The starting design is a 79-residue minibinder that rests two helices and a C-terminal loop against its target, a ribosomal protein S18-alanine N-acetyltransferase from Chloroflexota.

Target sequence: MNDEGRIRLRPMSAADLAHVNVIEQRSFHTPWPEKAFAEALSHNQSALCWVAEWVEENQPPKVVADAVVWLILDEAHIGTLAVHPDYRARSIARKLLAKVLLEAIRFGATHALLEVRAGNLIAHHLYRKFGFDVVGIRKGYYQESGEDALLMTLNPLVTEKLADLLVSR

Starting design: MSEEERKRKKKEVLKEIFKSMGLETEDEPDGDSFVVKYKDADGEPRELLVSDFGDPHAASFSLKHVLRDLSGNFSIEYV

Predicted complex (target, then binder):
Amino acid sequence: MNDEGRIRLRPMSAADLAHVNVIEQRSFHTPWPEKAFAEALSHNQSALCWVAEWVEENQPPKVVADAVVWLILDEAHIGTLAVHPDYRARSIARKLLAKVLLEAIRFGATHALLEVRAGNLIAHHLYRKFGFDVVGIRKGYYQESGEDALLMTLNPLVTEKLADLLVSR
Amino acid sequence: MSEEERKRKKKEVLKEIFKSMGLETEDEPDGDSFVVKYKDADGEPRELLVSDFGDPHAASFSLKHVLRDLSGNFSIEYV
């Protein structure tokens, strides 16, 4: 229907946790629990916790996506990235991830890494746009399904490319 | 930075992350690993050996493993 809204990216706060929990439950078979987000928020120096808001004229902003990235030296470890199902296919995940990785560079990250279900082809497509490459497989990593995890690395993080991913349509 | 210095610094960062969560860490005698000790979401005592600091994904797995235990139900997949 109408998609005239705009995406606004900002740091996550404790007030967002209820909305973030809904997004996670609607997005994953085994979502991040609210306690995990609370732990991430309590460690601001080691974690980047961001949300995307969908902003429409005459409507209150709505939190529609979340991302958590852990910083370990120069490594940005992507913990979660999720978009509310009703707001997918609007480049929100791409823009949110680009923003959080730009922030990770500001805090000294030089590369990023993640694990993703071998069968999650939509996520694979997104990560390939960023330049992530598969560097390994962890057999049977997802215990509930027995599904393998693909290990992906983006190295190096390049400010100009991430900025392009953030601002492009 | 040397590979050995990098591994040592990653070890200390991970220890600090776990300690800031209120968890106990204990260095192993070999100096190349530590154990993090905690209670899971059901109150059961757990220990996890954290090692292999030359592999970025080993650190990722250790952190996410502990978060899963503390929270009771934790996904590490992305949408």
């Amino acid at each position: 229907m109408n998609d005239e809204g705009r995406i606004r990216l900002r740091p996550m706060s404790a007030a967002d946790l209820a909305h973030v929990n809904v997004i996670e439950q609607r997005s994953f078979h085994t979502p991040w629990p609210e306690k995990a987000f609370a732990e991430a928020l309590s460690h601001n120096q080691s974690a980047l916790c961001w949300v995307a808001e969908w902003v429409e004229e005459n409507q209150p902003p709505k939190v529609v996506a979340d991302a958590v990235v852990w910083l370990i030296l120069d490594e940005a470890h992507i913990g979660t990235l999720a978009v509310h199902p009703d707001y997918r296919a609007r480049s929100i995940a791409r823009k949110l991830l680009a923003k959080v990785l730009l922030e990770a560079i500001r805090f000294g990250a030089t590369h990023a890494l993640l694990e993703v279900r071998a069968g999650n082809l939509i996520a694979h497509h997104l990560y390939r746009k960023f330049g992530f490459d598969v560097v390994g497989i962890r057999k049977g990593y997802y215990q509930e399904s027995g599904e393998d995890a693909l290990l992906m690395t983006l190295n190096p993080l390049v400010t100009e490319k991430l900025a392009d991913l953030l601002v492009s349509r | 930075m040397s590979e050995e210095e990098r591994k040592r610094k990653k070890k200390e960062v991970l220890k600090e992350i776990f300690k800031s969560m209120g968890l106990e860490t204990e260095d192993e005698p070999d100096g190349d690993s530590f154990v993090v000790k905690y209670k899971d979401a059901d109150g059961e005592p757990r220990e996890l050996l954290v090692s292999d600091f030359g592999d970025p994904h080993a650190a990722s797995f250790s952190l996410k493993h502990v978060l899963r235990d503390l929270s009771g139900n934790f996904s590490i997949e992305y949408v």

Helix 1 lies along the target's I72 and L73 and forms salt bridges with its D74 and E75. Helix 2 crosses the strands bearing target W70, L113 and E115, and the loop reaches target R117, Y141 and Y142. All structures and binding effects here are computed, and none has been tested experimentally.

Each trial mutates the running best, initially this design, and its mutations carry forward only where stated.

Trial 1. Is predicted binding gained or reduced with F61Y and S71T?

Result: Neither; it's about unchanged. In helix 2, tyrosine keeps phenylalanine's contacts with target R138 and Y141. Threonine trades a hydrogen bond to the target's A36 backbone for packing against K35 and A36, perhaps an even exchange.

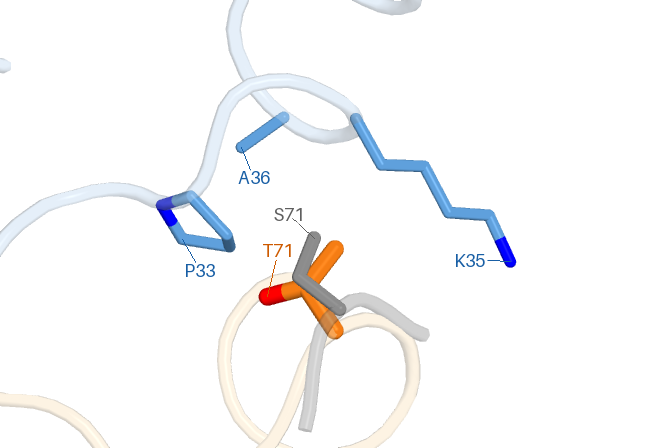
S71T beside target P33, K35 and A36, with the old side chain gray, the new one orange and target residues blue. The close-ups each come from a single predicted structure, whose polar contacts are dashed; the text follows the consensus of the predictions, so the two can differ.

Trial 2. Do M21Q and S71I improve predicted binding, or are they a liability?

Result: Together, a liability. Helix 1's methionine lies against target H43 and W70, whereas glutamine meets target E39. Isoleucine drops the hydrogen bond to target A36. Either loss could be responsible.

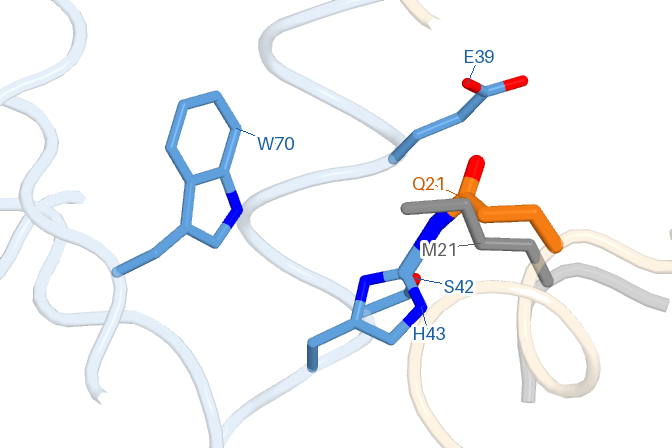
M21Q with target E39, H43 and W70.

Trial 3. Claim: the F61Y and I76L variant and the running best are predicted to bind about equally. True or false?

Result: True. Y61 again preserves the ring's contacts, while loop residue 76 exchanges one aromatic partner, target Y141, for another, W32.

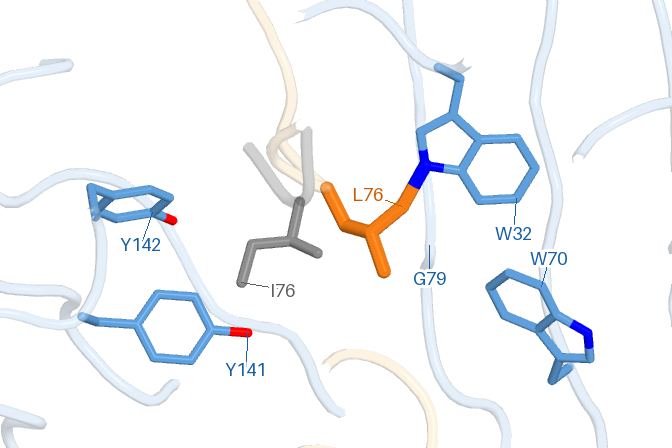
I76L with target W32, W70 and Y141.

Trial 4. How does the P56F and E77K variant bind compared with the running best?

Result: It is predicted to bind more weakly. Reversing the loop's charge at 77 removes a salt bridge to target R117 and leaves lysine without a stable partner. In helix 2, F56 keeps target L113 but loses target E75.

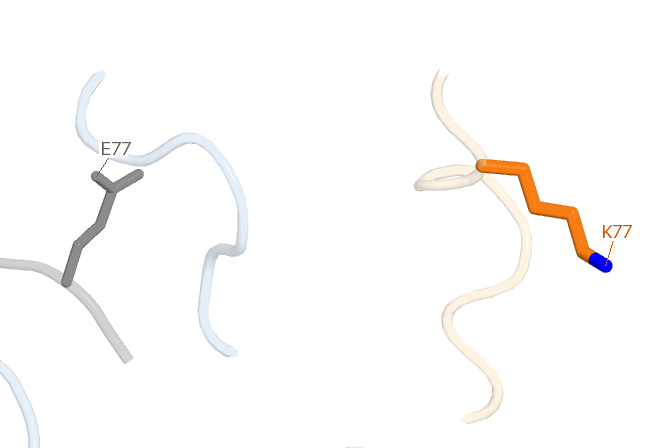
E77K, with the old binder overlaid on the new pose and no target residue near enough to draw.

Trial 5. Following S20G and F74E, how does the binder compare with the running best?

Result: It is predicted to bind better, and both mutations carry forward. The loop's F74 has no lasting contact, but glutamate reaches target Q143 and hydrogen-bonds to the backbone of neighbouring E144. That may outweigh both the nearby like charge and the hydrogen bond to target H43 that S20G removes from helix 1.

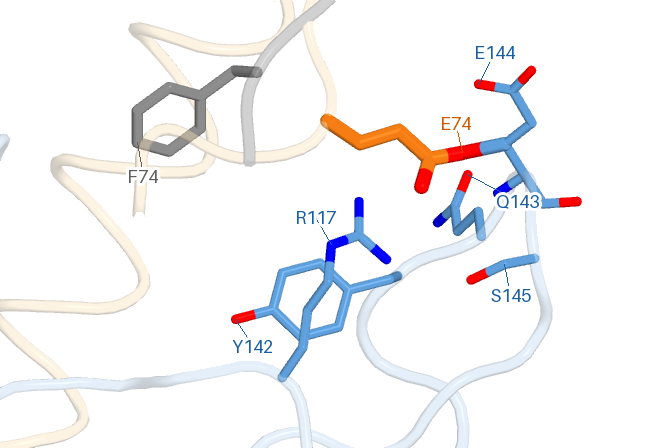
F74E with target R117, Q143 and E144, the old binder overlaid on the new pose.

Trial 6. How is the computed favourability of binding affected by L14V and V79F?

Result: It goes up, and both mutations are kept. The terminal phenylalanine retains valine's contacts with target I122, A123 and L126, adding L81, A93, Y127 and a backbone hydrogen bond with A89. Filling this hydrophobic pocket is the likelier cause, since V14 in helix 1 simply stays against target I72.

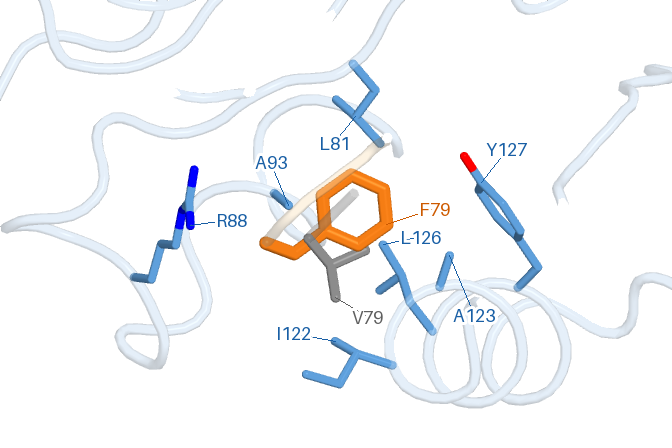
V79F among target L81, A93, I122, L126 and Y127.

Trial 7. Is predicted binding gained or reduced with L67F and F79D?

Result: Reduced. Aspartate gives up the hydrophobic pocket for a salt bridge with target R88, apparently poor compensation. In helix 2, F67 also loses leucine's contact with target W70.

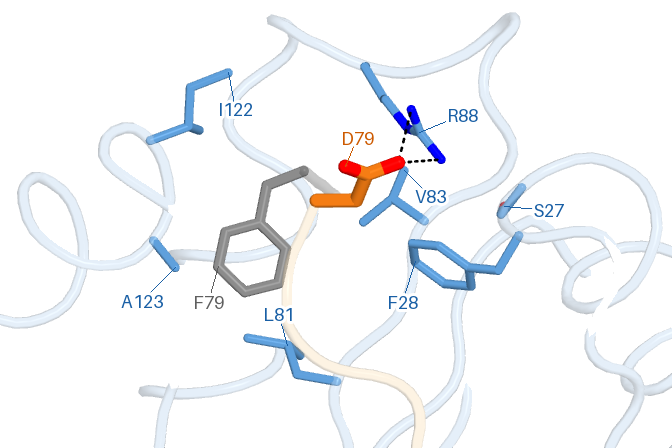
F79D with target L81, R88 and I122.

Trial 8. Do L63N and I76L improve modelled binding, or are they a liability?

Result: They're a liability. Polar N63 in helix 2 only grazes target W70, which leucine covers, and the binder's K64 loses contacts nearby. L76 also gives up target R117 and a backbone hydrogen bond with target F28, so the cause may be shared.

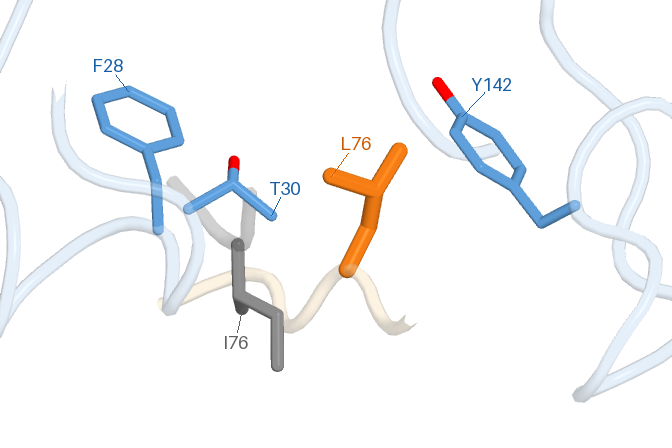
I76L with target F28, T30 and Y142, the old binder overlaid on the new pose.

Trial 9. Claim: R6M with G20Q leaves predicted binding about equal to the running best's. True or false?

Result: True. Methionine loses helix 1's salt bridges from position 6 to target D74 and E75, suggesting these are dispensable. Glutamine, like glycine, only skims the target.

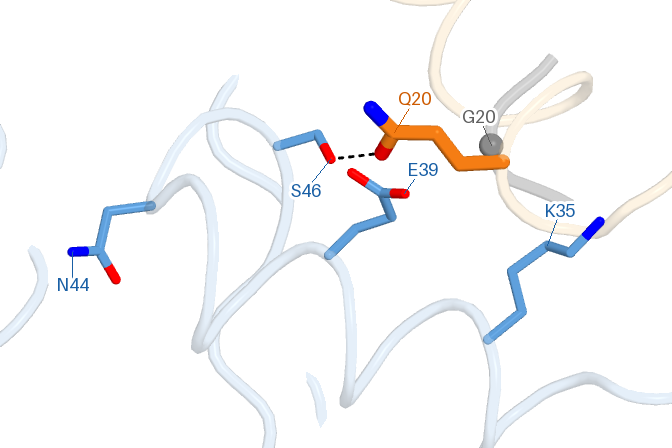
G20Q with target E39, N44 and S46.

Trial 10. How does the S2T and F61Y variant bind compared with the running best?

Result: It is predicted to bind more tightly and becomes the running best. The mutated residues' contacts don't explain why: residue 2 stays off the interface, and Y61 keeps target Y141 while losing E115, R138 and L151. Earlier pairs containing F61Y are neutral, so tyrosine cannot simply take the credit.

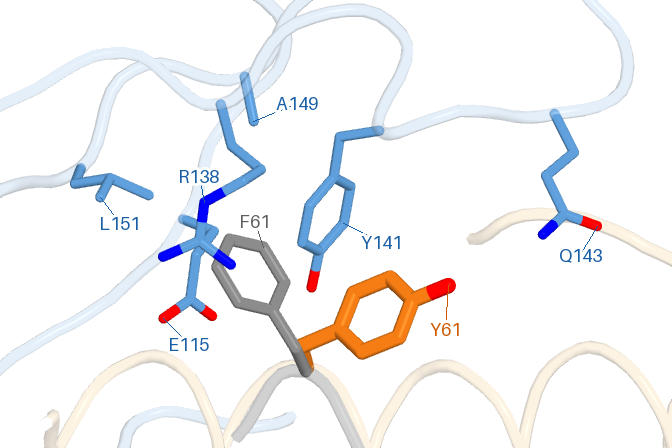
F61Y with target E115, R138, Y141 and L151.

Trial 11. Following H57F and L63F, how does the binder compare with the running best?

Result: It is predicted to bind worse. Both helix 2 rings touch more of the target, but F57 cannot make histidine's hydrogen bond to target E115. The binder shifts, and its K64 loses a hydrogen bond to the target's I78 backbone. Extra bulk seems a poor substitute for those bonds.

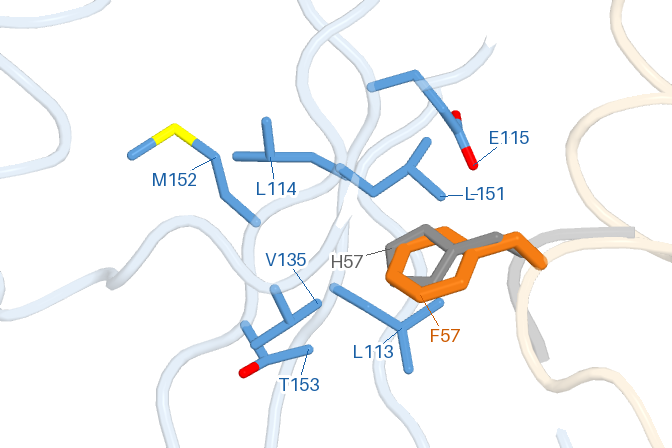
H57F with target L113, E115, V135 and L151.

Trial 12. How is the computed favourability of binding affected by I76F and Y78K?

Result: It is essentially unaffected. The loop gains backbone hydrogen bonds with target L81 and V83, and F76 meets target T80. Losing tyrosine's contact with target R88 may offset these gains.

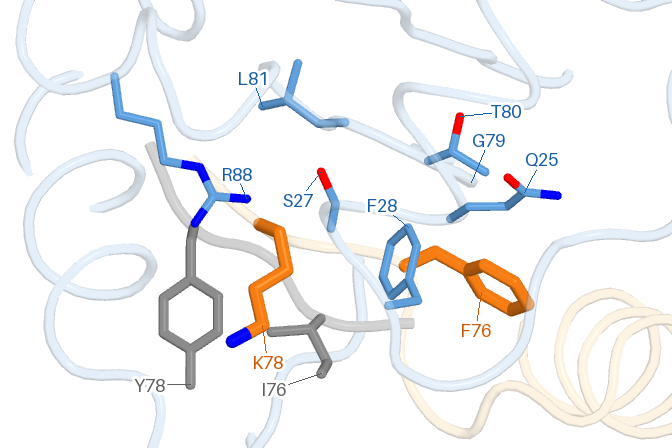
Y78K and I76F with target T80, L81 and R88.

Trial 13. Is predicted binding gained or reduced with G20Y and N73T?

Result: Neither; it's about the same. Tyrosine adds hydrogen bonds with target A36 and E39 that glycine lacks, while the loop's T73 loses asparagine's bond to the target's Q25 backbone. The effects may cancel.

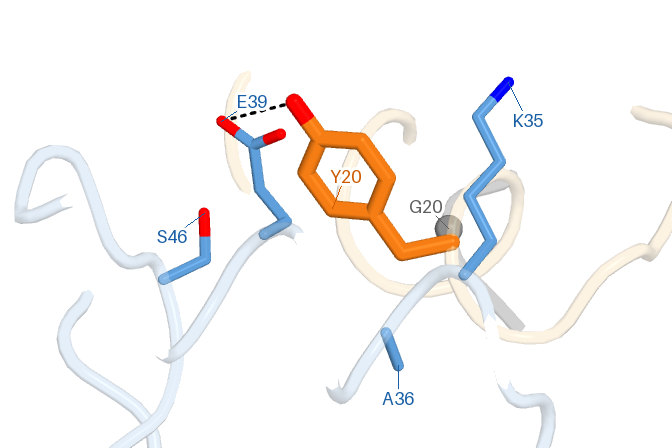
G20Y with target A36, E39 and S46.

Trial 14. Do P56D and K64I improve predicted binding, or are they a liability?

Result: They're a severe liability. K64 lies against target W70 and G79, hydrogen-bonds to the target backbone at I78 and E115, and pairs with E115's charge. Isoleucine loses all of this, and the binder moves. Aspartate at 56 probably adds repulsion from target E75.

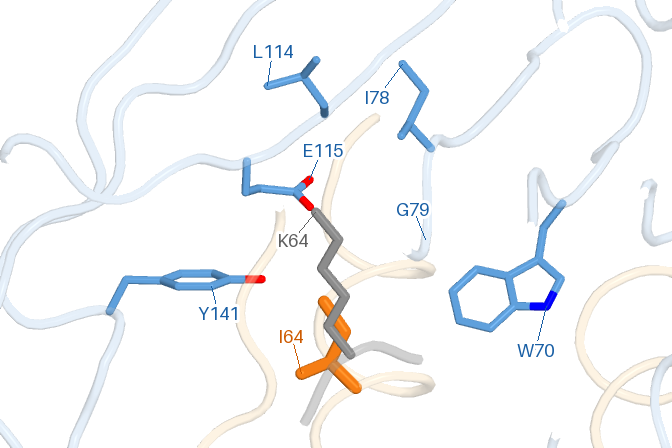
K64I with target W70, I78, G79 and E115.

Trial 15. Claim: the V13W and H57M variant and the running best are predicted to bind about equally. True or false?

Result: False; predicted binding is far worse. Methionine, like phenylalanine before it, loses the hydrogen bond from 57 to target E115. Bulky W13 adds contacts with target L71 and L73, but the pose changes and its helix 1 neighbours K10 and I17 leave target I72.

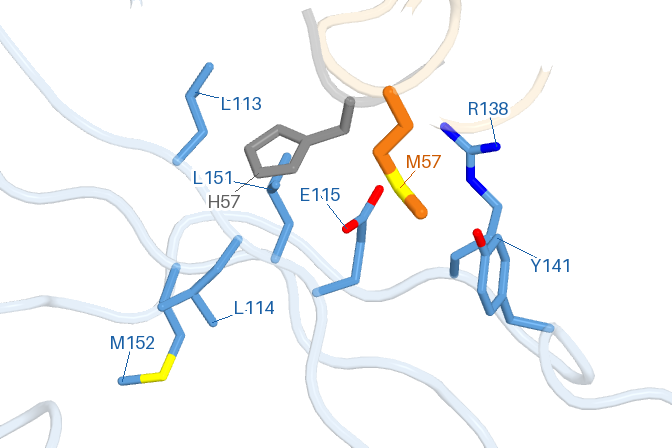
H57M with target E115, R138, Y141 and L151.

Trial 16. How does the S60Y and L70I variant bind compared with the running best?

Result: It is predicted to bind far more weakly. In helix 2, the small S60 hydrogen-bonds to target H77, whereas tyrosine spreads across target W70, H77, G79 and E115. Crowding seems likely, as the binder shifts and its K64 loses the bond to target I78. Binder residue 70 goes from marginal contact to none that lasts.

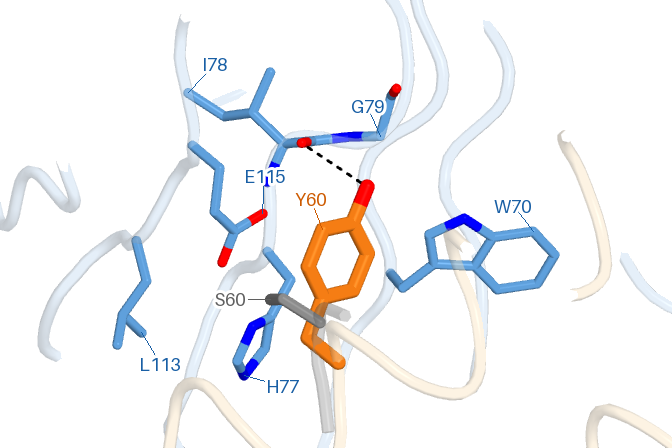
S60Y with target W70, H77, G79 and E115.

Trial 17. Following E74M and E77V, how does the binder compare with the running best?

Result: It is predicted to bind far worse. In the running best, E74 forms a salt bridge with target R117 and hydrogen-bonds to the target backbone at Q143 and E144, while E77's backbone bonds to target N120. Neither hydrophobic replacement holds on to the target, and the pose changes.

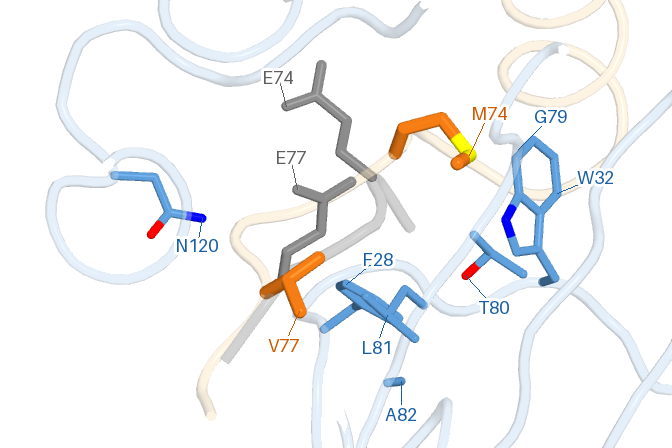
E74M and E77V with target F28, W32, L81 and N120.

The overall best comes from trial 10 and carries S2T, L14V, S20G, F61Y, F74E and V79F. It is predicted to bind far better than the start, with a confidently modelled interface.

Final design: MTEEERKRKKKEVVKEIFKGMGLETEDEPDGDSFVVKYKDADGEPRELLVSDFGDPHAASYSLKHVLRDLSGNESIEYF

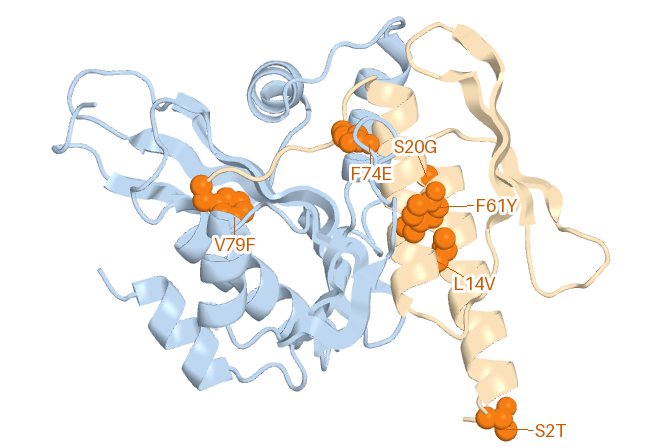
The final complex, with the target pale blue, the binder pale orange and side chains that differ from the start as orange spheres.

Because mutations come in pairs, lessons about single positions are inferences. In the binder's C-terminal loop, the predictions favour an aromatic residue at 79 for the pocket around target L81, L126 and Y127, glutamate at 74 for target R117 and the Q143–E144 backbone, and retaining E77. In helix 2, they favour histidine at 57 and lysine at 64 to engage target E115, a small polar residue at 60, an aromatic at 61, and leucines at 63 and 67 against target W70. Helix 1 suits compact hydrophobic residues at 13 and 14 beside target I72, while its positions 6 and 20 appear tolerant.

The predictions argue against an acid at 56 or 79, added bulk at 13, 60 or 63, and hydrophobic replacements at 57, 64, 74 or 77. Extra contact tends not to pay when it displaces the binder from its polar anchors.